The surface our binder covers is a patch of helices and neighbouring loops on universal stress protein G from Vibrionales, where hydrophobic side chains lie among polar and charged ones. The binder is a nanobody, with the usual three binding loops, CDR1, CDR2 and CDR3.

Here is the target: MSLNRILMPVDLAYPEVVKREVEMALKLISENGVIDMLYVDDARVHHSMVPTVSGSTFSDKHLSVFDSVQTMLEELVPRPHRGKSIIRNGIVFDEVVIQAKQSNADAIVMASAKPKFRSYLLGSNAAKVVRHAHCSVFVVR

And here is the starting nanobody: QVQLQESGGGLVQPGGSLRLSCAASGTNSRLRFAGWYRQAPGKERELVASILGDTLKFYAESVEGRFTISRDNVKNTLYLQMNSLKPEDTAMYYCRDLLKLSWGQGTQVTVSS

This is the structural model for those sequences.
């Protein structure tokens, strides 16, 4: 099995969790494979942290989120494996499944559904991604 | 070896202000993803504020509007400006590099009459 493209949903509020996702992905990825990082802004998910961005315009917020995802990709993923930084709005599991199909991802690597991480990407999102994804899903504990 | 050194803690009256600093020593920490945590006696350590890259910041609801996180990229120093301090803000405050997963040793903030 060759994992040439891994889609990695990330929660910007918990970069230590993203680091564990990257460590797993790097153990799985093929020599020439890439990791795409996906951030999904789900307005219906309650956040325990209040985000604040410079500029305060809609375009400035979107650019700030993209910059953060891109910085995370560059800081955590070795250069030969760096794919795209992708921002979506919508329901988390839906956008993950859709993006994995659109990118022809060979696998999804994502955080556990357990509430003890206090990530709003946890809980039913991992279960629904596993149920509906077209590809293998690796859930990082 | 990366070491994080917090400073700026102390005793202040309610309504007062403090500015915490966290300097990275060593060769590899740029504090690109970094945060401030606090731990009051008998409580778990909690995230207070984080900065993710150049502009994206997060705050706990209990401190939003009163605390401001910032970073000096030239000095590789993280700051927490704490205004309108309350007795509930009394805690040991810790700096953390979120990419290297390293902690500072802490600086005490005490807010009391």
């Amino acid at each position: 099995m060759s994992l040439n493209r891994i889609l990695m949903p990330v929660d910007l509020a918990y970069p230590e969790v993203v680091k564990r996702e990257v460590e797993m992905a790097l153990k799985l990825i093929s020599e020439n494979g890439v990791i795409d990082m996906l951030y999904v802004d789900d307005a219906r998910v309650h956040h325990s942290m209040v985000p604040t961005v410079s500029g305060s315009t809609f375009s400035d917020k979107h650019l700030s989120v993209f910059d953060s995802v891109q910085t995370m990709l560059e800081e955590l993923v070795p250069r030969p494996h760096r794919g795209k930084s992708i921002i979506r709005n919508g329901i988390v599991f839906d956008e993950v499944v859709i993006q994995a199909k659109q990118s022809n991802a060979d696998a999804i690597v994502m955080a556990s559904a357990k509430p003890k991480f206090r990530s709003y990407l946890l809980g039913s999102n991992a279960a629904k991604v596993v149920r509906h994804a077209h590809c293998s899903v690796f859930v990082v504990r | 070896q990366v070491q994080l050194q917090e400073s700026g803690g102390g005793l202040v009256q309610p309504g007062g202000s403090l500015r915490l600093s966290c300097a990275a020593s060593g060769t590899n920490s740029r504090l690109r993803f970094a945060g401030w945590y606090r731990q009051a006696p008998g409580k778990e350590r909690e995230l207070v504020a984080s900065i993710l890259g150049d502009t994206l910041k997060f705050y706990a609801e209990s401190v939003e509007g009163r605390f401001t996180i910032s970073r000096d990229n030239v000095k590789n120093t993280l700051y927490l400006q704490m205004n309108s301090l309350k007795p509930e803000d009394t805690a040991m405050y810790y700096c953390r590099d979120l990419l290297k997963l390293s902690w500072g040793q802490g600086t005490q903030v005490t807010v009391s009459s």

All structures and binding effects here are model predictions, so experiments might tell another story. Residues are numbered sequentially along each chain, not by an antibody scheme. Every edit is on the binder, and each variant is compared with the baseline, our best design so far.

## Variant 1: Phe58→His

We begin in CDR2, where Phe58 rests against the target's Met49 and Pro51. With histidine there, predicted affinity improves, and this becomes the baseline.

His58 keeps the Met49 contact and hydrogen-bonds to the backbone of target Ser48, which phenylalanine's side chain cannot do. That may be the benefit, although the whole binder also shifts, gaining packing elsewhere and losing a backbone hydrogen bond to target Thr52.

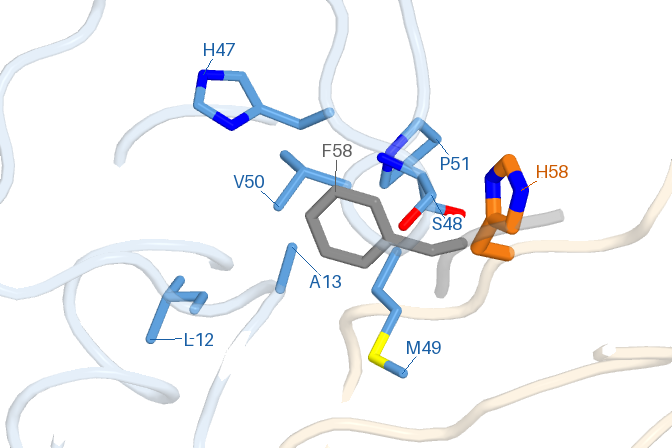
Phe58→His, with the old side chain gray, the new one orange, and target residues including Ser48, Met49 and Pro51 blue. Throughout, dashed lines are the polar contacts of just the one model drawn; the text follows the consensus of the predictions, so the two can differ.

## Variant 2: Arg30→Asn + Ser50→Asp + Thr55→Asp

In CDR1, Arg30 forms a salt bridge with target Glu75. In CDR2, Ser50 grazes target Met49, and Thr55 hydrogen-bonds to target Ser64. The computed verdict is greatly reduced binding, so the baseline stands.

No reliable bound arrangement emerges. Removing a positive charge and adding two negative ones plausibly suits this surface poorly, given its Asp67 and Glu75, but we cannot single out one edit.

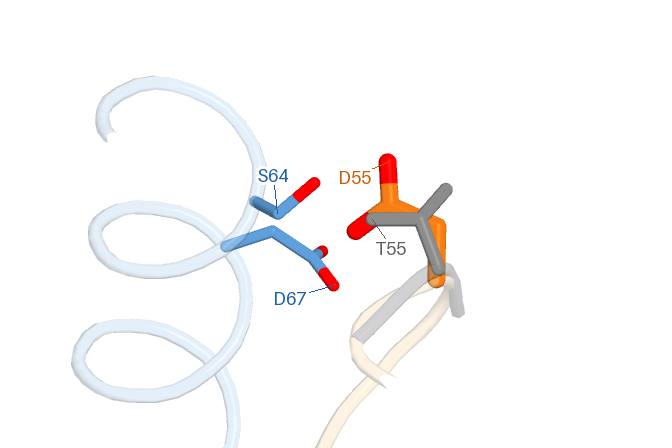
Thr55→Asp, laid onto the earlier design's pose, beside target Ser64 and Asp67.

## Variant 3: Phe33→Ile + Leu56→Phe + Leu99→Val + Leu101→Asn

Phe33 in CDR1 contacts target Leu12, Ser68, Thr71 and Met72, while Leu56 in CDR2 meets target Val50, Pro51 and Ser64. In CDR3, Leu99 lies against target Glu75 and Leu76, and Leu101 against target Glu16 and Lys19. Once these edits are introduced, the modelled interaction strengthens, and we carry all four forward.

The binder shifts again. Ile33 now sits among target Pro15, Met72, Glu75 and Leu76, and Phe56 reaches target Leu12 and Ala13, while Val99 and Asn101 make only glancing contact. A compact, branched side chain may suit the largely hydrophobic patch around Ile33, but the credit belongs to the set.

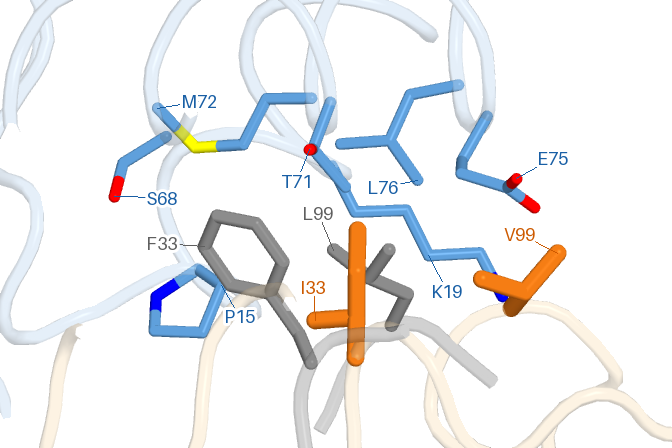
Phe33→Ile and Leu99→Val, with target Pro15, Lys19, Met72, Glu75 and Leu76.

## Variant 4: Ile33→Phe

Now phenylalanine alone returns, replacing the isoleucine that touches target Pro15, Met72, Glu75 and Leu76. Relative to the baseline, this is predicted to be highly detrimental to binding. Ile33 stays.

The binder can no longer be placed with confidence. Notice that earlier designs accommodate this very ring. Presumably the shifted interface, with its other edits, leaves too little room for it.

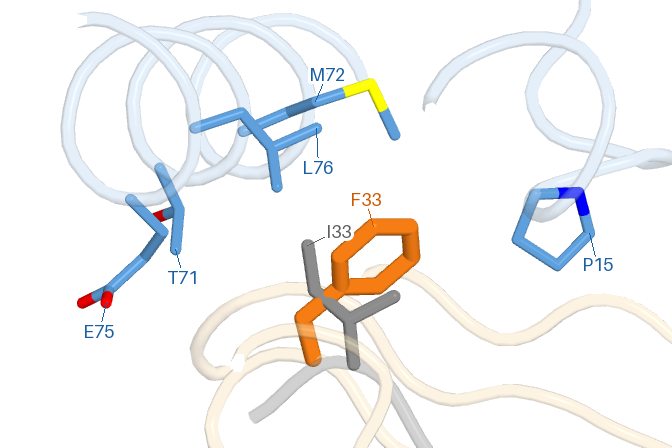
Ile33→Phe, with target Pro15, Thr71, Met72, Glu75 and Leu76.

## Variant 5: Leu98→Phe

Leu98 in CDR3 nestles against target Pro15, Glu16 and Lys19, with a backbone hydrogen bond to that lysine. With phenylalanine in its place, predicted affinity worsens, and we keep leucine.

Of those contacts, Phe98 retains only Pro15. A broad, rigid ring seems to follow this helix less well than leucine does.

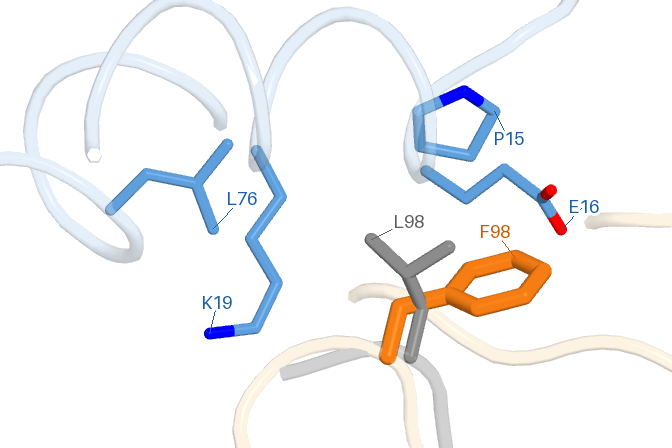
Leu98→Phe, with target Pro15, Glu16, Lys19 and Leu76.

## Variant 6: Ser29→Val

Ser29 lies in CDR1 and makes no consistent contact with the target. The computed verdict on valine is improved binding, so it joins the baseline.

Val29 has no lasting contact either, and the contacts leave this gain unexplained. An effect on the loop's shape is possible, but that is conjecture.

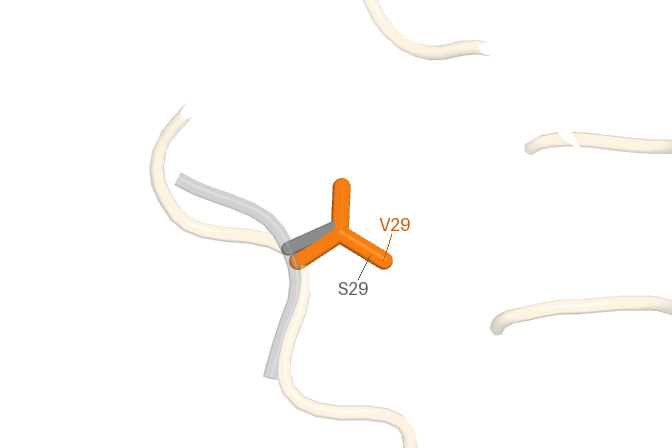
Ser29→Val, with no target residue near enough to be drawn.

## Variant 7: Leu98→Tyr

We return to Leu98, still lying against target Pro15, Glu16 and Lys19. Once tyrosine is introduced, the modelled interaction weakens, and the baseline holds.

Tyr98 touches Pro15 and Glu16 but loses both the packing and the backbone hydrogen bond with Lys19. A new salt bridge from binder Arg32 to target Glu75 does not make up the difference. Both aromatic replacements give up Lys19, which suggests that this contact matters.

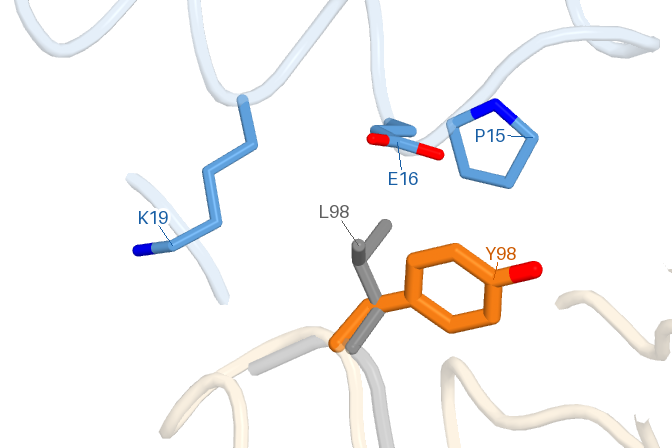
Leu98→Tyr, with target Pro15, Glu16 and Lys19.

## Variant 8: Asp54→Asn

Asp54 in CDR2 has no regular partner on the target, and asparagine keeps its shape while removing its charge. The edit is expected to be roughly neutral for binding, and we stay with aspartate.

Asn54 does form hydrogen bonds with target Asp67, including through the backbone. Perhaps they merely replace bonds to water, leaving little net gain.

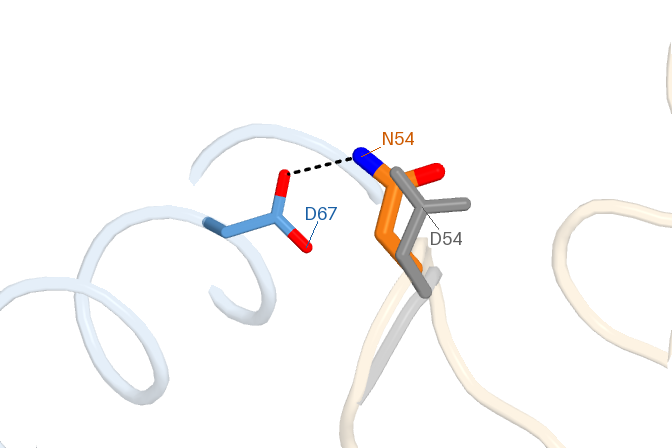
Asp54→Asn, with target Asp67.

## Variant 9: Gly53→Pro

Next door in CDR2, Gly53 just brushes target Thr71. Put proline there, and predicted affinity falls sharply. Glycine remains.

We have no dependable complex to inspect. Glycine allows backbone angles that proline forbids, so the edit may distort the loop where it passes the target helix.

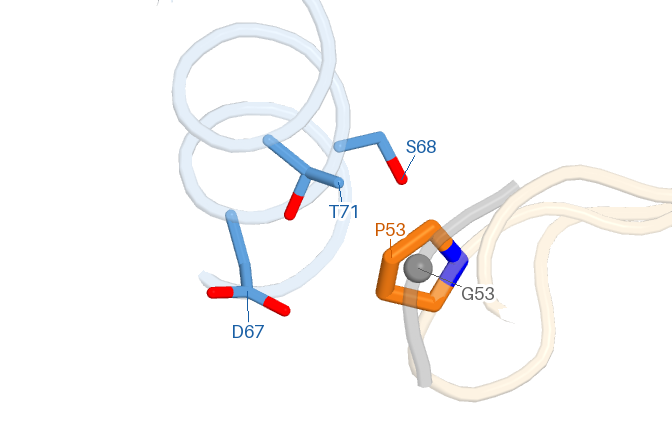
Gly53→Pro, with target Asp67, Ser68 and Thr71.

## Variant 10: Asn28→Thr + Leu52→Val + Phe56→Ala

Asn28 in CDR1 has no stable target contact. In CDR2, Leu52 presses on target Leu12, Ser68, Thr71 and Met72, and Phe56 on target Leu12, Ala13 and Pro51. The computed verdict is improved binding, and all three edits enter the baseline.

Thr28 still has no steady partner. Val52 meets target Pro15, Ser68 and Thr71, with a backbone hydrogen bond to Ser68, and Ala56 keeps only target Leu12. Binder Arg32 also gains packing against target Thr71. Smaller side chains may let CDR2 settle closer, though the edits are not tested separately.

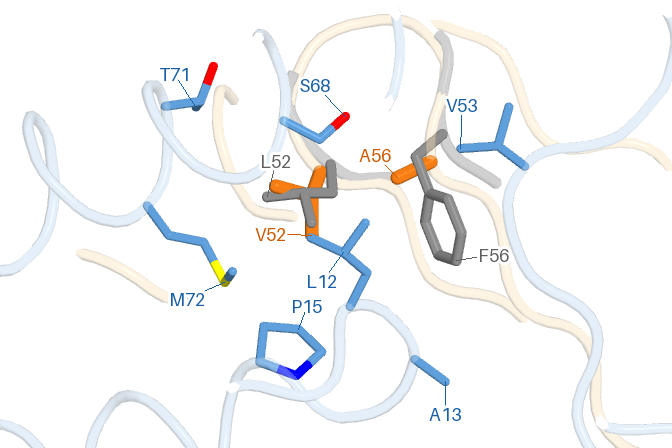
Leu52→Val and Phe56→Ala, with target Leu12, Ala13, Pro15, Ser68 and Thr71.

## Variant 11: Val52→Gly

This edit removes the side chain that meets target Pro15, Ser68 and Thr71. Once it is gone, the modelled interaction weakens drastically, so we keep valine.

No convincing binding position is found. Leucine and valine both supply hydrophobic bulk here, whereas glycine probably leaves a gap and loosens the loop.

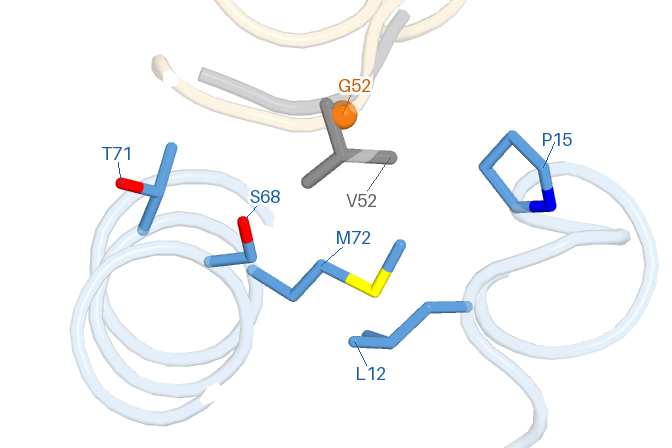
Val52→Gly, with target Leu12, Pro15, Ser68, Thr71 and Met72.

## Variant 12: Arg32→Gly

Arg32 in CDR1 hydrogen-bonds to target Thr71 and lies along both it and Glu75. Against the baseline, glycine is predicted to be detrimental to binding, and arginine stays.

Gly32 scarcely reaches either residue. CDR2 picks up hydrogen bonds to target Ser64 and Ser68, but these apparently cannot replace a long side chain that offers both packing and a polar tip.

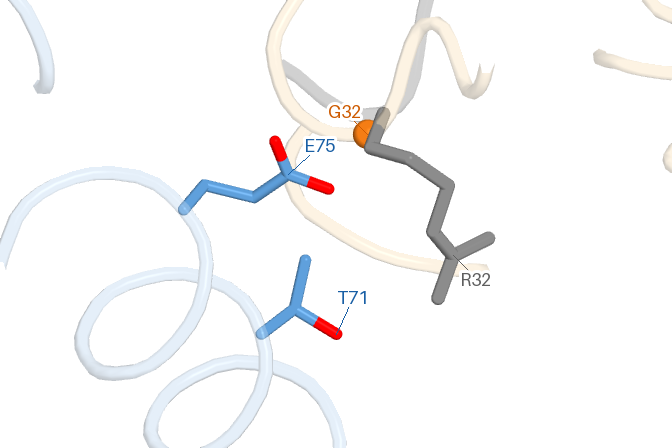
Arg32→Gly, with target Thr71 and Glu75.

## Variant 13: Ile33→Leu + His58→Phe + Asn101→Ile

Ile33 occupies its patch around target Met72, His58 now leans on target Ala13, and Asn101 skims target Lys19. With the three edits together, predicted affinity is much worse, and none is kept.

The placement is too uncertain to give us new contacts. Leucine branches differently from isoleucine and may fit poorly, but this variant also undoes the earlier edit at position 58 and changes CDR3, so the cause stays open.

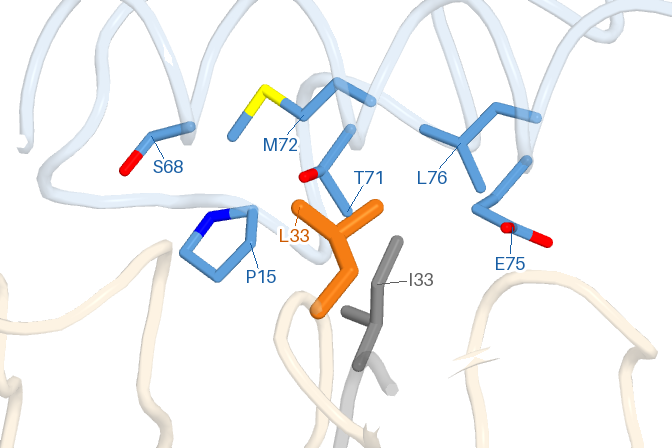
Ile33→Leu, with target Pro15, Met72, Glu75 and Leu76.

## Variant 14: Tyr59→Ile

Tyr59 in CDR2 has no persistent target contact in this baseline. The computed verdict on isoleucine is severely reduced binding, so tyrosine remains.

No trustworthy complex results, and the contacts do not tell us why. The tyrosine may support the nanobody's own structure around CDR2.

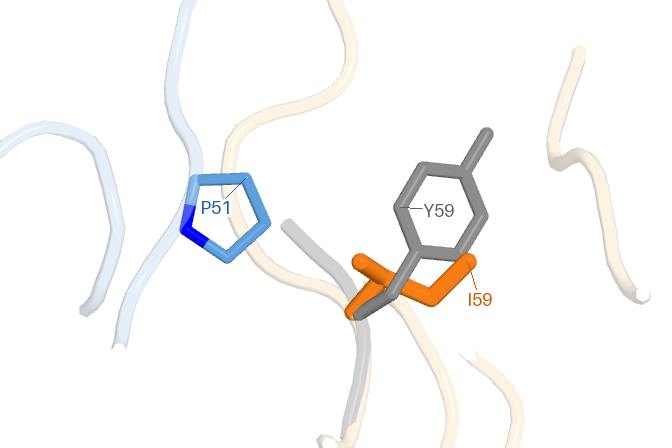
Tyr59→Ile, laid onto the earlier design's pose, with target Pro51.

## Variant 15: Ile33→Ser + Arg96→Asn + Val99→Arg + Asn101→Tyr

Ile33 contacts target Pro15, Met72, Glu75 and Leu76. In CDR3, Arg96 forms a salt bridge with target Glu16, Val99 touches target Glu75 and makes a backbone hydrogen bond to target Lys19, and Asn101 grazes that lysine. Once these edits are introduced, the modelled interaction weakens greatly, and the baseline is unchanged.

The binder finds no well-defined position. Losing hydrophobic packing and a salt bridge, while placing a positive charge near the target's lysine, could each contribute.

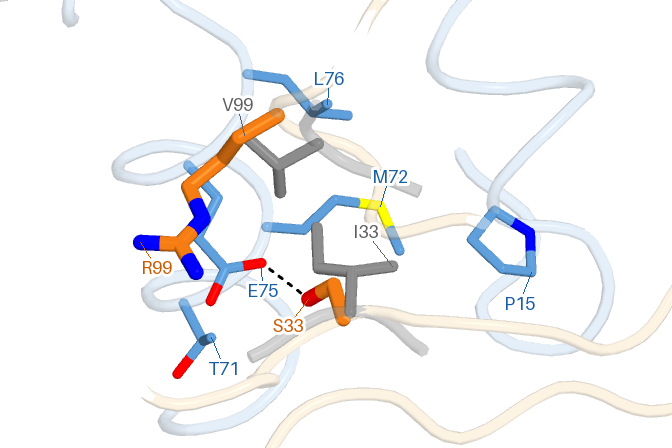
Ile33→Ser and Val99→Arg, with target Pro15, Thr71, Met72, Glu75 and Leu76.

## What this target asks of a binder

Our best design is variant 10, predicted to bind far better than the starting nanobody. Relative to the start, it carries Asn28→Thr + Ser29→Val + Phe33→Ile + Leu52→Val + Leu56→Ala + Phe58→His + Leu99→Val + Leu101→Asn.

Here is its sequence: QVQLQESGGGLVQPGGSLRLSCAASGTTVRLRIAGWYRQAPGKERELVASIVGDTAKHYAESVEGRFTISRDNVKNTLYLQMNSLKPEDTAMYYCRDLVKNSWGQGTQVTVSS

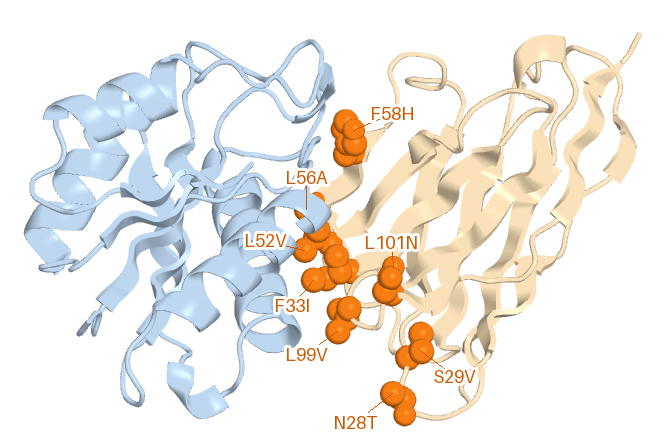
The whole final complex, with the target pale blue, the binder pale orange, and side chains that differ from the start as orange spheres.

In this confidently modelled interface, the predictions favor compact aliphatic side chains around target Pro15. The binder's Ile33 reaches from there to target Met72 and Leu76, its Val52 to target Ser68 and Thr71, and its Leu98 to target Glu16 and Lys19. At the edge, binder Ala56 and His58 cover target Leu12 and Ala13.

Around that core, they favor complementary polar groups: binder Arg30 and Arg96 opposite target Glu75 and Glu16, binder Arg32 along target Thr71, and binder Thr55 at target Ser64. Backbone hydrogen bonds tie binder Val52 to target Ser68, and binder Leu98 and Val99 to target Lys19. The predictions also prefer the binder's Val29, Gly53 and Tyr59 to the alternatives tried, despite little direct contact.

What they discourage in this binding arrangement is an aromatic ring at binder position 33 or 98, glycine at 32 or 52, and proline at 53. More tentatively, since those edits come in groups, they argue against giving up the salt bridges or adding negative charge to CDR2.